The site posed a mixed chemical problem: a binder had to cover exposed hydrophobic side chains while accommodating the carboxylates and arginines around them. The target was DNA polymerase III subunit beta from an unclassified Bacteroidota, possibly a single domain of it, and the starting design was a 73-residue minibinder with two helices. All structures and changes in binding were predicted by computation, and none was confirmed experimentally.

Target sequence: MDEIYALKHRLERVLPEVELYVFGSRARGDFYPDSDVDLAVVTPAFEEKDELERYDLIRDDLRDVFGATPVDVVLYTPEEFEEGTEAFLPSVIEDEGIRV

Starting design: RRSRRFRRKLRAFARIYERIKRPFRRAFLRRLRRILRRAGLDSDDVIFDSYFVFQVPIQRVASAVFERLLRQP

The two are predicted to dock like this:
């Protein structure tokens, strides 16, 4: 969780209205020490941007916080996150996610 | 839509997805590092960015499969 809090603080300095969620095994507490980190970043800054453009807004902070460790990250606008409550990953996050 | 049926399907599929995704990612990253190292292009930044590109289509396929699962009785 320390890295995840560090990421949240970094993103708050550069992105408007950013929310960060942890989901998957780390949110459920059934993970190994080297288990994947599953994160969702929600911000209106992603509007009108494709996935690579969204990633470009956050990649340096992800790299600085997590180093060479790849993380599973999904990037939503608030509308996509709310509208997709029947979609797979937004539904997983609603069911088990932890807001940071 | 938070019915017991929806949540049952959601949780079952999410666990299957996690079981499938992890071995694929591990194998992909291992092979990618080997290929890049032989070409003299291995760097943590290239691996990190390549992993993001790799996961996008997998996430989209998973979402499409889940939507079809919801249509089953």
């Amino acid at each position: 969780m320390d890295e995840i809090y560090a990421l949240k603080h970094r993103l708050e300095r550069v992105l408007p209205e950013v929310e960060l969620y942890v989901f998957g095994s780390r949110a459920r507490g059934d993970f190994y020490p080297d288990s994947d980190v599953d994160l969702a970043v929600v911000t209106p800054a992603f509007e009108e941007k494709d996935e690579l453009e969204r990633y470009d807004l956050i990649r340096d902070d992800l790299r600085d916080v997590f180093g060479a460790t790849p993380v599973d990250v999904v990037l939503y606008t608030p509308e996509e996150f709310e509208e997709g409550t029947e979609a797979f990953l937004p539904s997983v996050i609603e069911d088990e996610g932890i807001r940071v | 839509r938070r019915s017991r049926r929806f949540r049952r399907k959601l949780r079952a599929f999410a666990r299957i997805y996690e079981r499938i995704k992890r071995p694929f990612r591990r194998a992909f990253l291992r092979r990618l590092r080997r290929i890049l190292r032989r070409a003299g292009l291995d760097s943590d930044d290239v691996i990190f960015d390549s992993y993001f590109v790799f996961q996008v289509p997998i996430q989209r396929v998973a979402s499409a499969v889940f939507e079809r699962l919801l249509r089953q009785p």

Each variant was made from, and compared with, the best design so far, termed the baseline. All substitutions were in the binder.

The first variant had tyrosine in place of Arg1, which had no lasting contact, and lysine in place of Arg2, which formed a salt bridge with target Glu94. The predicted effect on binding was neutral, and the baseline stood. Tyr1 found no partner, while Lys2 kept the bridge and hydrogen-bonded to target Thr85 and Ser91, suggesting that either cation could serve.

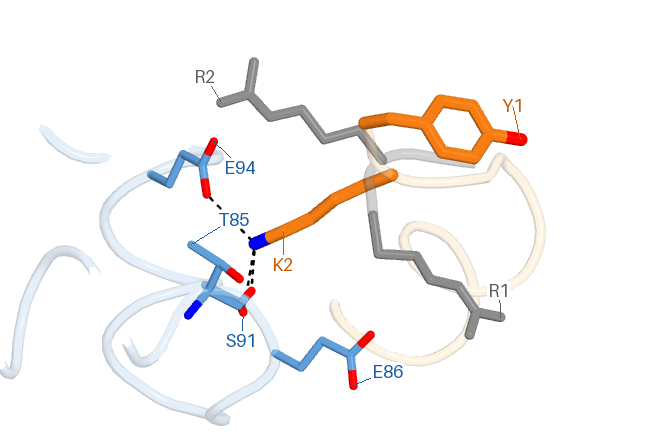
Lysine in place of Arg2 and tyrosine in place of Arg1, with target Thr85, Ser91 and Glu94; old side chains are gray, new ones orange and target residues blue. Dashes in these pictures mark polar contacts in a single prediction; only those that persist from model to model count as bonds in the text.

Lysine was next tested in place of Arg25, a first-helix residue that bridged target Asp36 and Asp72. It was predicted to stabilize the complex and entered the baseline. Lys25 kept both salt bridges and added a hydrogen bond to the backbone of target Pro70. Its compact ammonium group probably fitted among these oxygens better than the broad guanidinium.

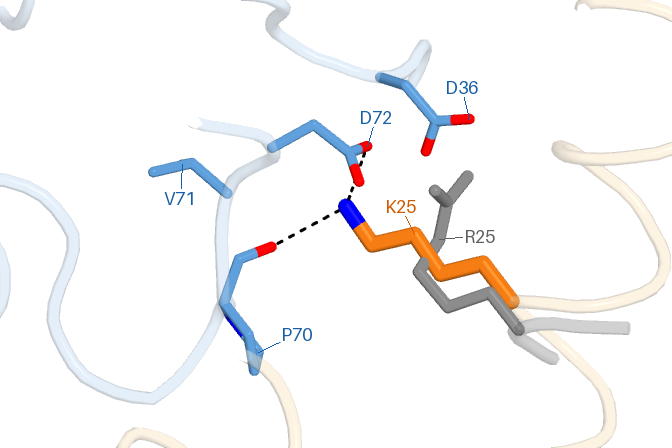
Lysine in place of Arg25, with target Asp36, Pro70 and Asp72.

Valine was placed in the second helix instead of Arg60, which only grazed target Glu51 in this baseline. The modelled complex seemed more loosely bound, and the variant was dropped. Val60 made no lasting contact. Losing a positive charge near the glutamate may have mattered, as may valine's weak preference for helices.

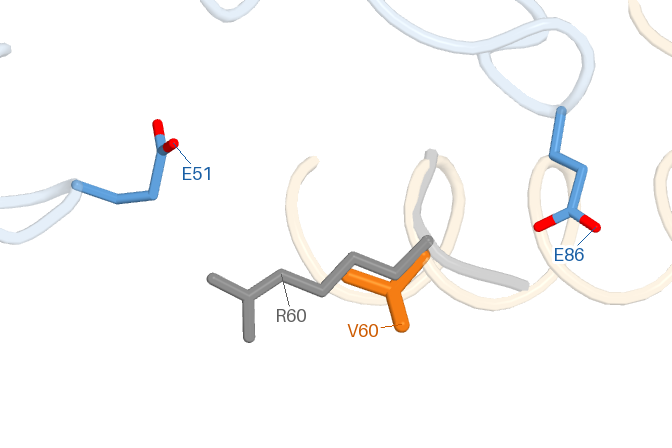
Valine in place of Arg60, with target Glu51 and Glu86.

Valine in place of Lys25, the partner of target Asp36 and Asp72, was combined with asparagine in place of Asp49, which hydrogen-bonded to target Tyr55 and paired with target Arg59. The prediction was strongly unfavorable, and neither was kept. Val25 lost its contacts and Asn49 only brushed its neighbors. Removing salt bridges at both positions probably explained the large decline, although their shares could not be separated.

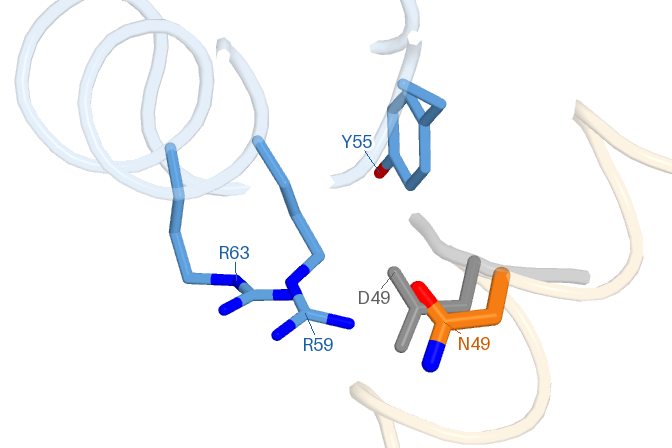
Asparagine in place of Asp49, with target Tyr55, Arg59 and Arg63.

Another variant carried histidine in place of Phe48, which lay against target Leu62, Arg63 and the Phe66 to Pro70 segment, and alanine in place of Pro57, which had no target partner. The pair was computed to stabilize the complex and became the baseline. His48 still met target Arg63 and Pro70 and gained hydrogen bonds involving target Tyr55 and the Gly67 backbone. Ala57 made no contact. A polar ring may have suited the exposed backbone, or removing proline may have steadied the second helix.

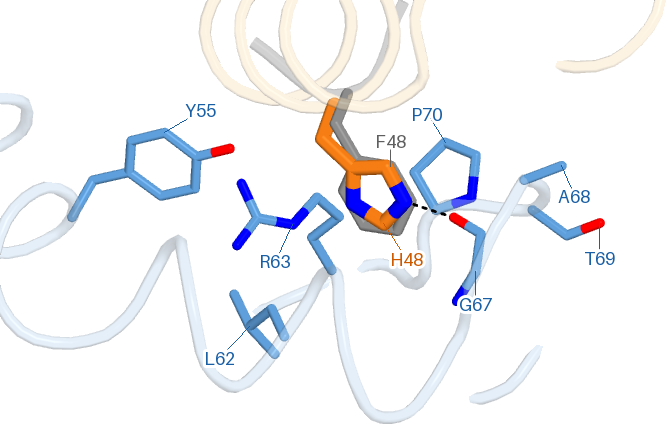
Histidine in place of Phe48, with target Tyr55, Arg63, Gly67 and Pro70.

Serine was introduced in place of Glu18, which paired with target Arg28 but also lay near target Asp38 and Glu96. The modelled complex seemed just as tightly bound, so the baseline remained. Ser18 made only marginal contact with Arg28. The lost attraction and the relieved repulsion may have cancelled.

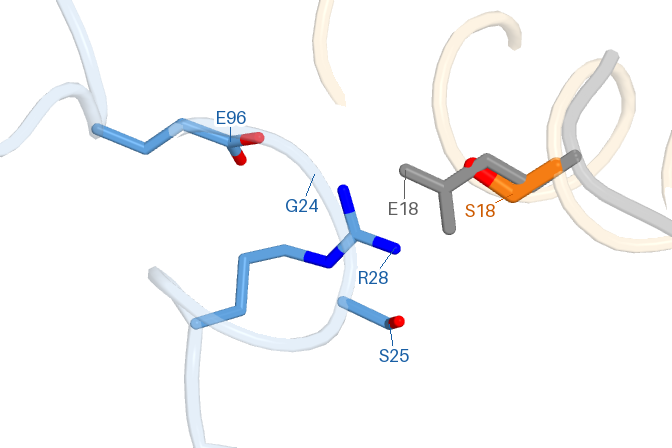
Serine in place of Glu18, with target Arg28 and Glu96.

Lysine in place of Leu29, which rested on target Pro70, was evaluated with asparagine in place of Asp45, which bridged to target Arg63 close to target Asp60. The predicted effect was unfavorable, and both were discarded. Lys29 had no steady partner, and Asn45 held Arg63 by a hydrogen bond alone. Lost hydrophobic cover and lost charge pairing were both plausible causes.

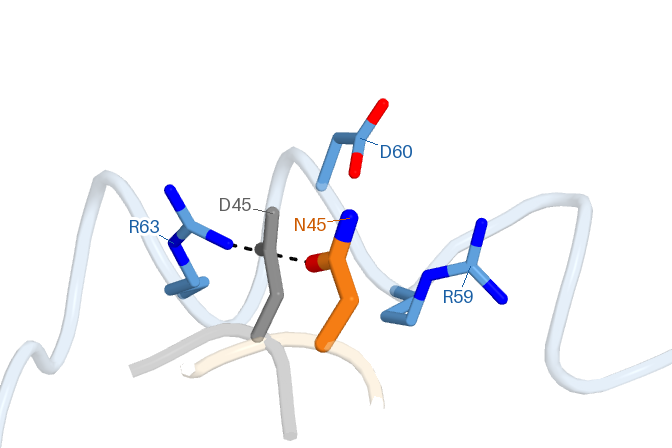
Asparagine in place of Asp45, with target Arg59, Asp60 and Arg63.

Leucine was then tested in place of Phe13, one of several binder residues around target Phe88. It left predicted stability essentially unchanged and was not adopted. Leu13 still touched Phe88, suggesting that this contact did not require an aromatic ring.

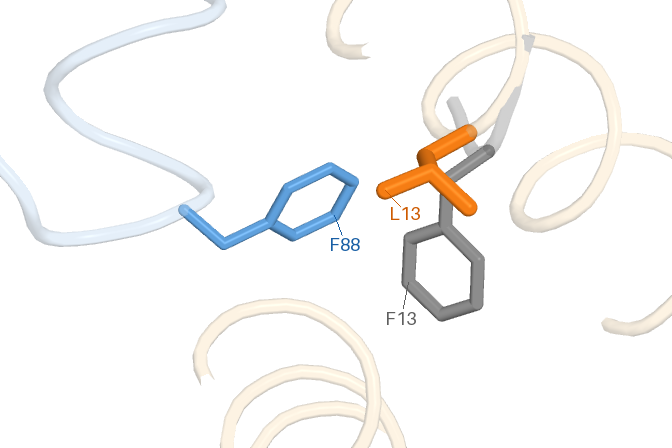
Leucine in place of Phe13, with target Phe88.

Glutamine in place of Arg33 was paired with serine in place of Gln55. The original residues hydrogen-bonded to the target backbone at Ala68 and Val73, respectively, and Gln55 also lay against target Asp72. The modelled complex seemed looser, and the baseline was retained. Neither replacement kept a steady contact, probably because the shorter side chains could not reach.

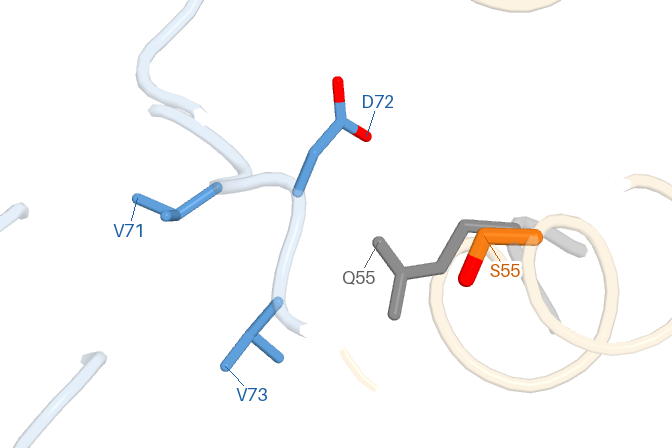
Serine in place of Gln55, with target Val71, Asp72 and Val73.

Histidine in place of Lys25, which engaged target Asp36, Asp72 and Pro70, was evaluated with isoleucine in place of Leu70, which contacted target Glu86. The prediction was unfavorable, and the pair was set aside. Ile70 preserved its contact, whereas His25 kept only a hydrogen bond to Asp72. A shorter, largely uncharged side chain at position 25 was the likelier cause, though it was not tested alone.

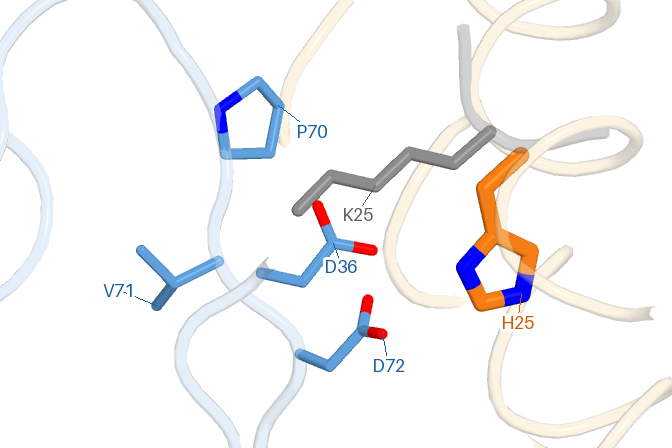
Histidine in place of Lys25, with target Asp36, Pro70 and Asp72.

Glutamate in place of Arg15 reversed a charge that sat close to target Arg28. Computed stability was about the same, and the baseline stood. Glu15 formed no lasting contact, so removing the apparent repulsion brought no new salt bridge, perhaps because the position was well solvated.

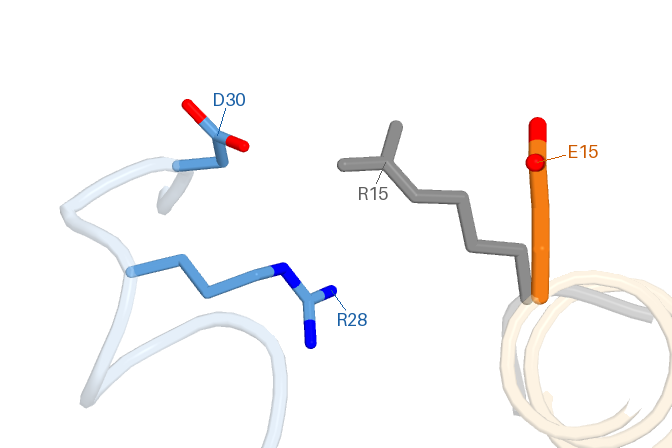
Glutamate in place of Arg15, with target Arg28 and Asp30.

Glutamine in place of Leu10, which touched target Phe88, Ser91 and Val92, was combined with leucine in place of Phe13, another neighbor of Phe88. The modelled complex seemed less tightly bound, and the variant was rejected. Leu13 still met Phe88, but Gln10 reached only Ser91 and Val92. Because Leu13 alone had been neutral, the polar amide at this hydrophobic patch was probably responsible.

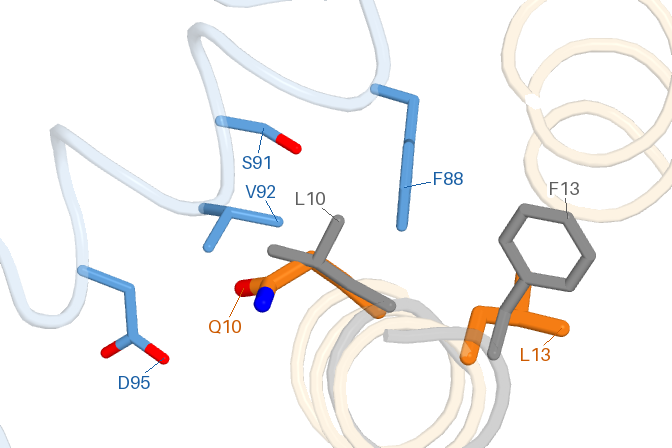
Glutamine in place of Leu10 and leucine in place of Phe13, with target Phe88, Ser91 and Val92.

Arginine was introduced both in place of Phe6, which lay against target Glu86 and Ser91, and in place of Gln59, which touched target Leu89. The predicted effect was unfavorable, and neither was retained. Arg6 hydrogen-bonded to target Thr85 and Ser91, and the binder's Arg59 bridged to target Glu51. However, binder Arg2 lost its links to target Ser91 and Glu94, so the new polar contacts may partly have displaced existing ones.

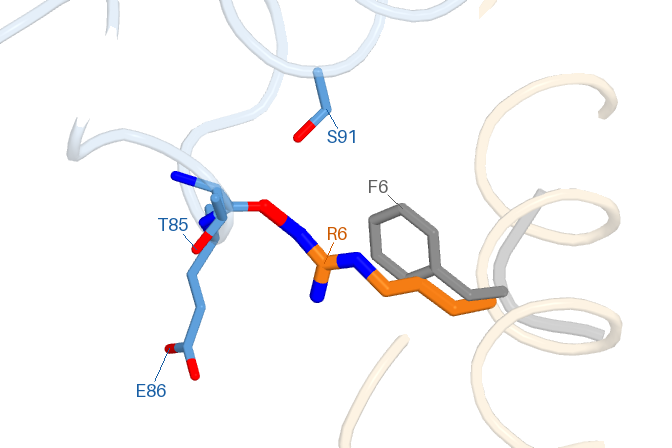
Arginine in place of Phe6, with target Thr85, Glu86 and Ser91.

Leucine in place of Phe24 and aspartate in place of Glu67 altered two residues without steady target contacts. Together they were predicted to stabilize the complex, and they joined the baseline. Leu24 remained out of contact and Asp67 only skimmed target Glu86, so the contacts did not explain the gain.

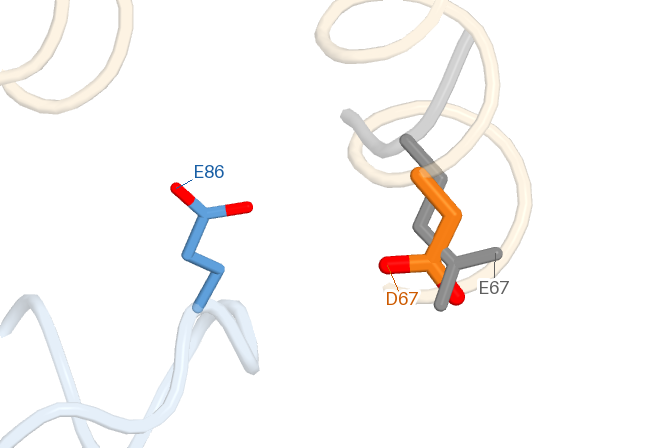
Aspartate in place of Glu67, with target Glu86.

Alanine in place of Leu10, which spanned target Phe88, Ser91 and Val92, was tested with tyrosine in place of Phe13, which also met Phe88. The modelled complex seemed more loosely bound, and the baseline was kept. Both new residues touched Phe88, but Ala10 no longer reached Ser91 or Val92. Together with the glutamine variant, this suggested a need for nonpolar bulk at position 10, although Tyr13 may have contributed.

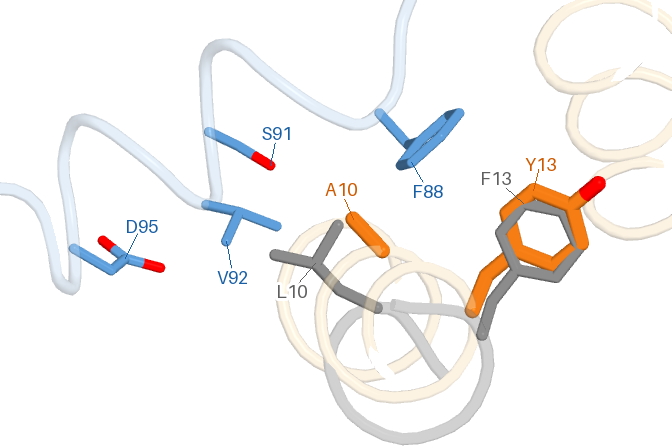
Alanine in place of Leu10 and tyrosine in place of Phe13, with target Phe88, Ser91 and Val92.

Valine was evaluated in place of Ile47, which rested against target Pro70. The prediction was neutral, and the substitution was not carried forward. Val47 kept the contact, so isoleucine's extra carbon appeared dispensable.

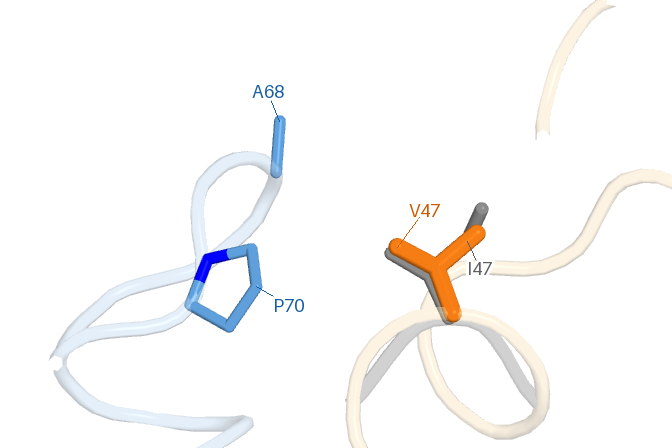
Valine in place of Ile47, with target Ala68 and Pro70.

Arginine in place of Phe6, the neighbor of target Glu86 and Ser91, was next paired with tryptophan in place of Arg33, which bonded to the backbone of target Ala68. The pair was computed to destabilize the complex and was dropped. Arg6 gained a salt bridge to Glu86 and backbone hydrogen bonds, while Trp33 only brushed Ala68. Arginine's new bonds may not have repaid the cost of shedding water, or the lost bond at position 33 may have dominated.

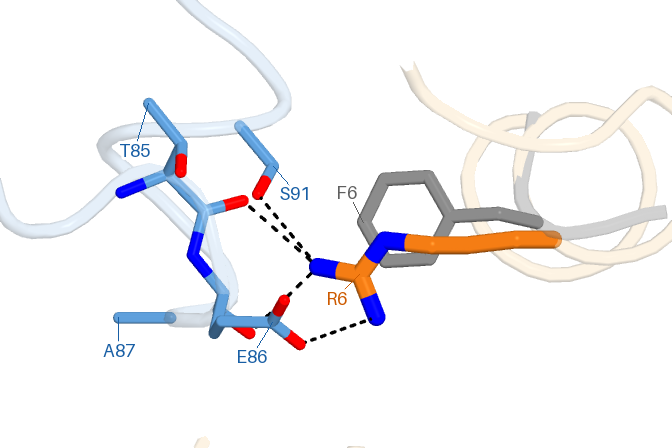
Arginine in place of Phe6, with target Thr85, Glu86 and Ser91.

Glutamate in place of Ala62, which sat against target Phe88, was combined with valine in place of Leu70, which touched target Glu86. The modelled complex seemed far more loosely bound, and both were rejected. Glu62 still met Phe88, but binder Tyr17 lost contact with that ring, and Val70 had no steady partner. A larger, charged group probably disturbed the hydrophobic cluster, although the shortening at position 70 could have added to the loss.

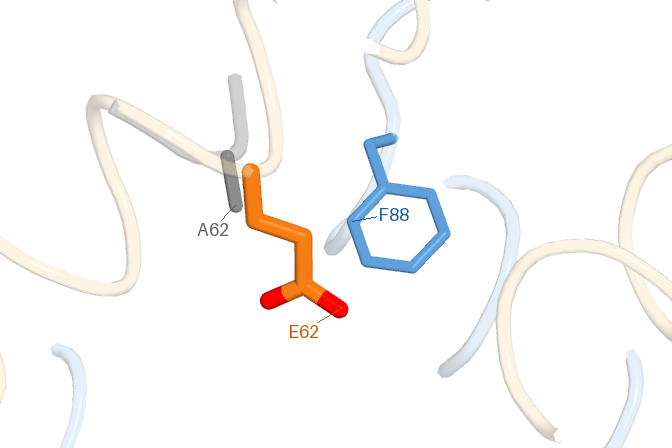
Glutamate in place of Ala62, with target Phe88.

Leucine in place of Asp49, the partner of target Tyr55 and Arg59, was evaluated with methionine in place of Phe52, which contacted target Glu51, Leu52, Tyr55, Val73 and Leu75. The prediction was unfavorable, and the baseline stood. Leu49 touched Tyr55 but lost the hydrogen bonds and salt bridge, and Met52 no longer reached Val73 or Leu75. Either the missing carboxylate or the less completely filled pocket could have accounted for this.

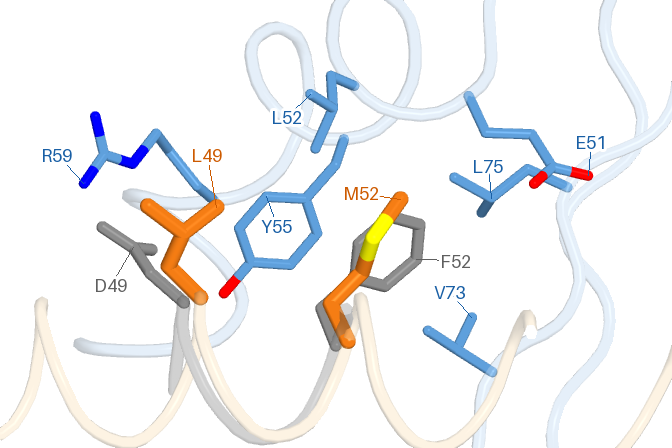
Leucine in place of Asp49 and methionine in place of Phe52, with target Tyr55, Arg59, Val73 and Leu75.

The best design carried Leu24, Lys25, His48, Ala57 and Asp67. It was predicted to bind far better than the starting design, with a confidently modelled interface.

Final design: RRSRRFRRKLRAFARIYERIKRPLKRAFLRRLRRILRRAGLDSDDVIHDSYFVFQVAIQRVASAVFDRLLRQP

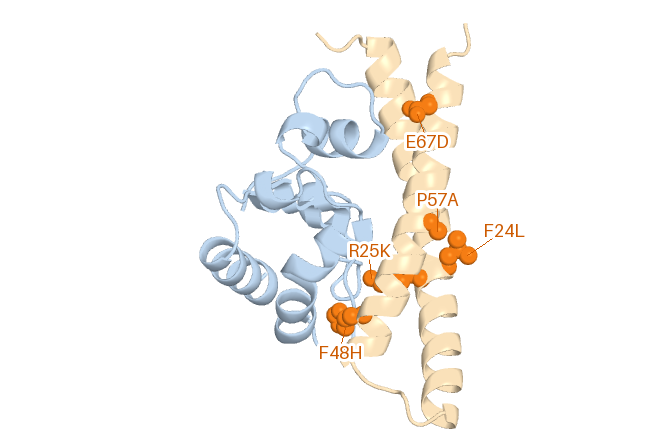
The final complex, with the target pale blue, the binder pale orange and side chains that differ from the start shown as orange spheres.

Overall, the predictions favored nonpolar cover of two target patches. Binder Leu10, Phe13, Ala14, Tyr17, Ala62 and Phe66 surrounded target Phe88, with leucine an acceptable alternative at position 13, and binder Phe52 reached from target Tyr55 to Val73 and Leu75. Between the patches, target Asp36 and Asp72 were best served by lysine at binder position 25, the only improvement isolated to one substitution. Target Arg59 and Arg63 appeared to prefer carboxylates at binder positions 49 and 45. Favored designs also hydrogen-bonded to the target backbone through Arg33, His48 and Gln55, covered target Pro70 with aliphatic residues at positions 29 and 47, and kept Arg60. Binder positions 1, 2, 15 and 18 tolerated the changes tried.

With the caution that most evidence came from paired substitutions, the predictions argued against a small or polar residue at binder position 10, a charge at 62, arginine at 6, β-branched residues at 70 and neutral replacements at 25, 45 or 49.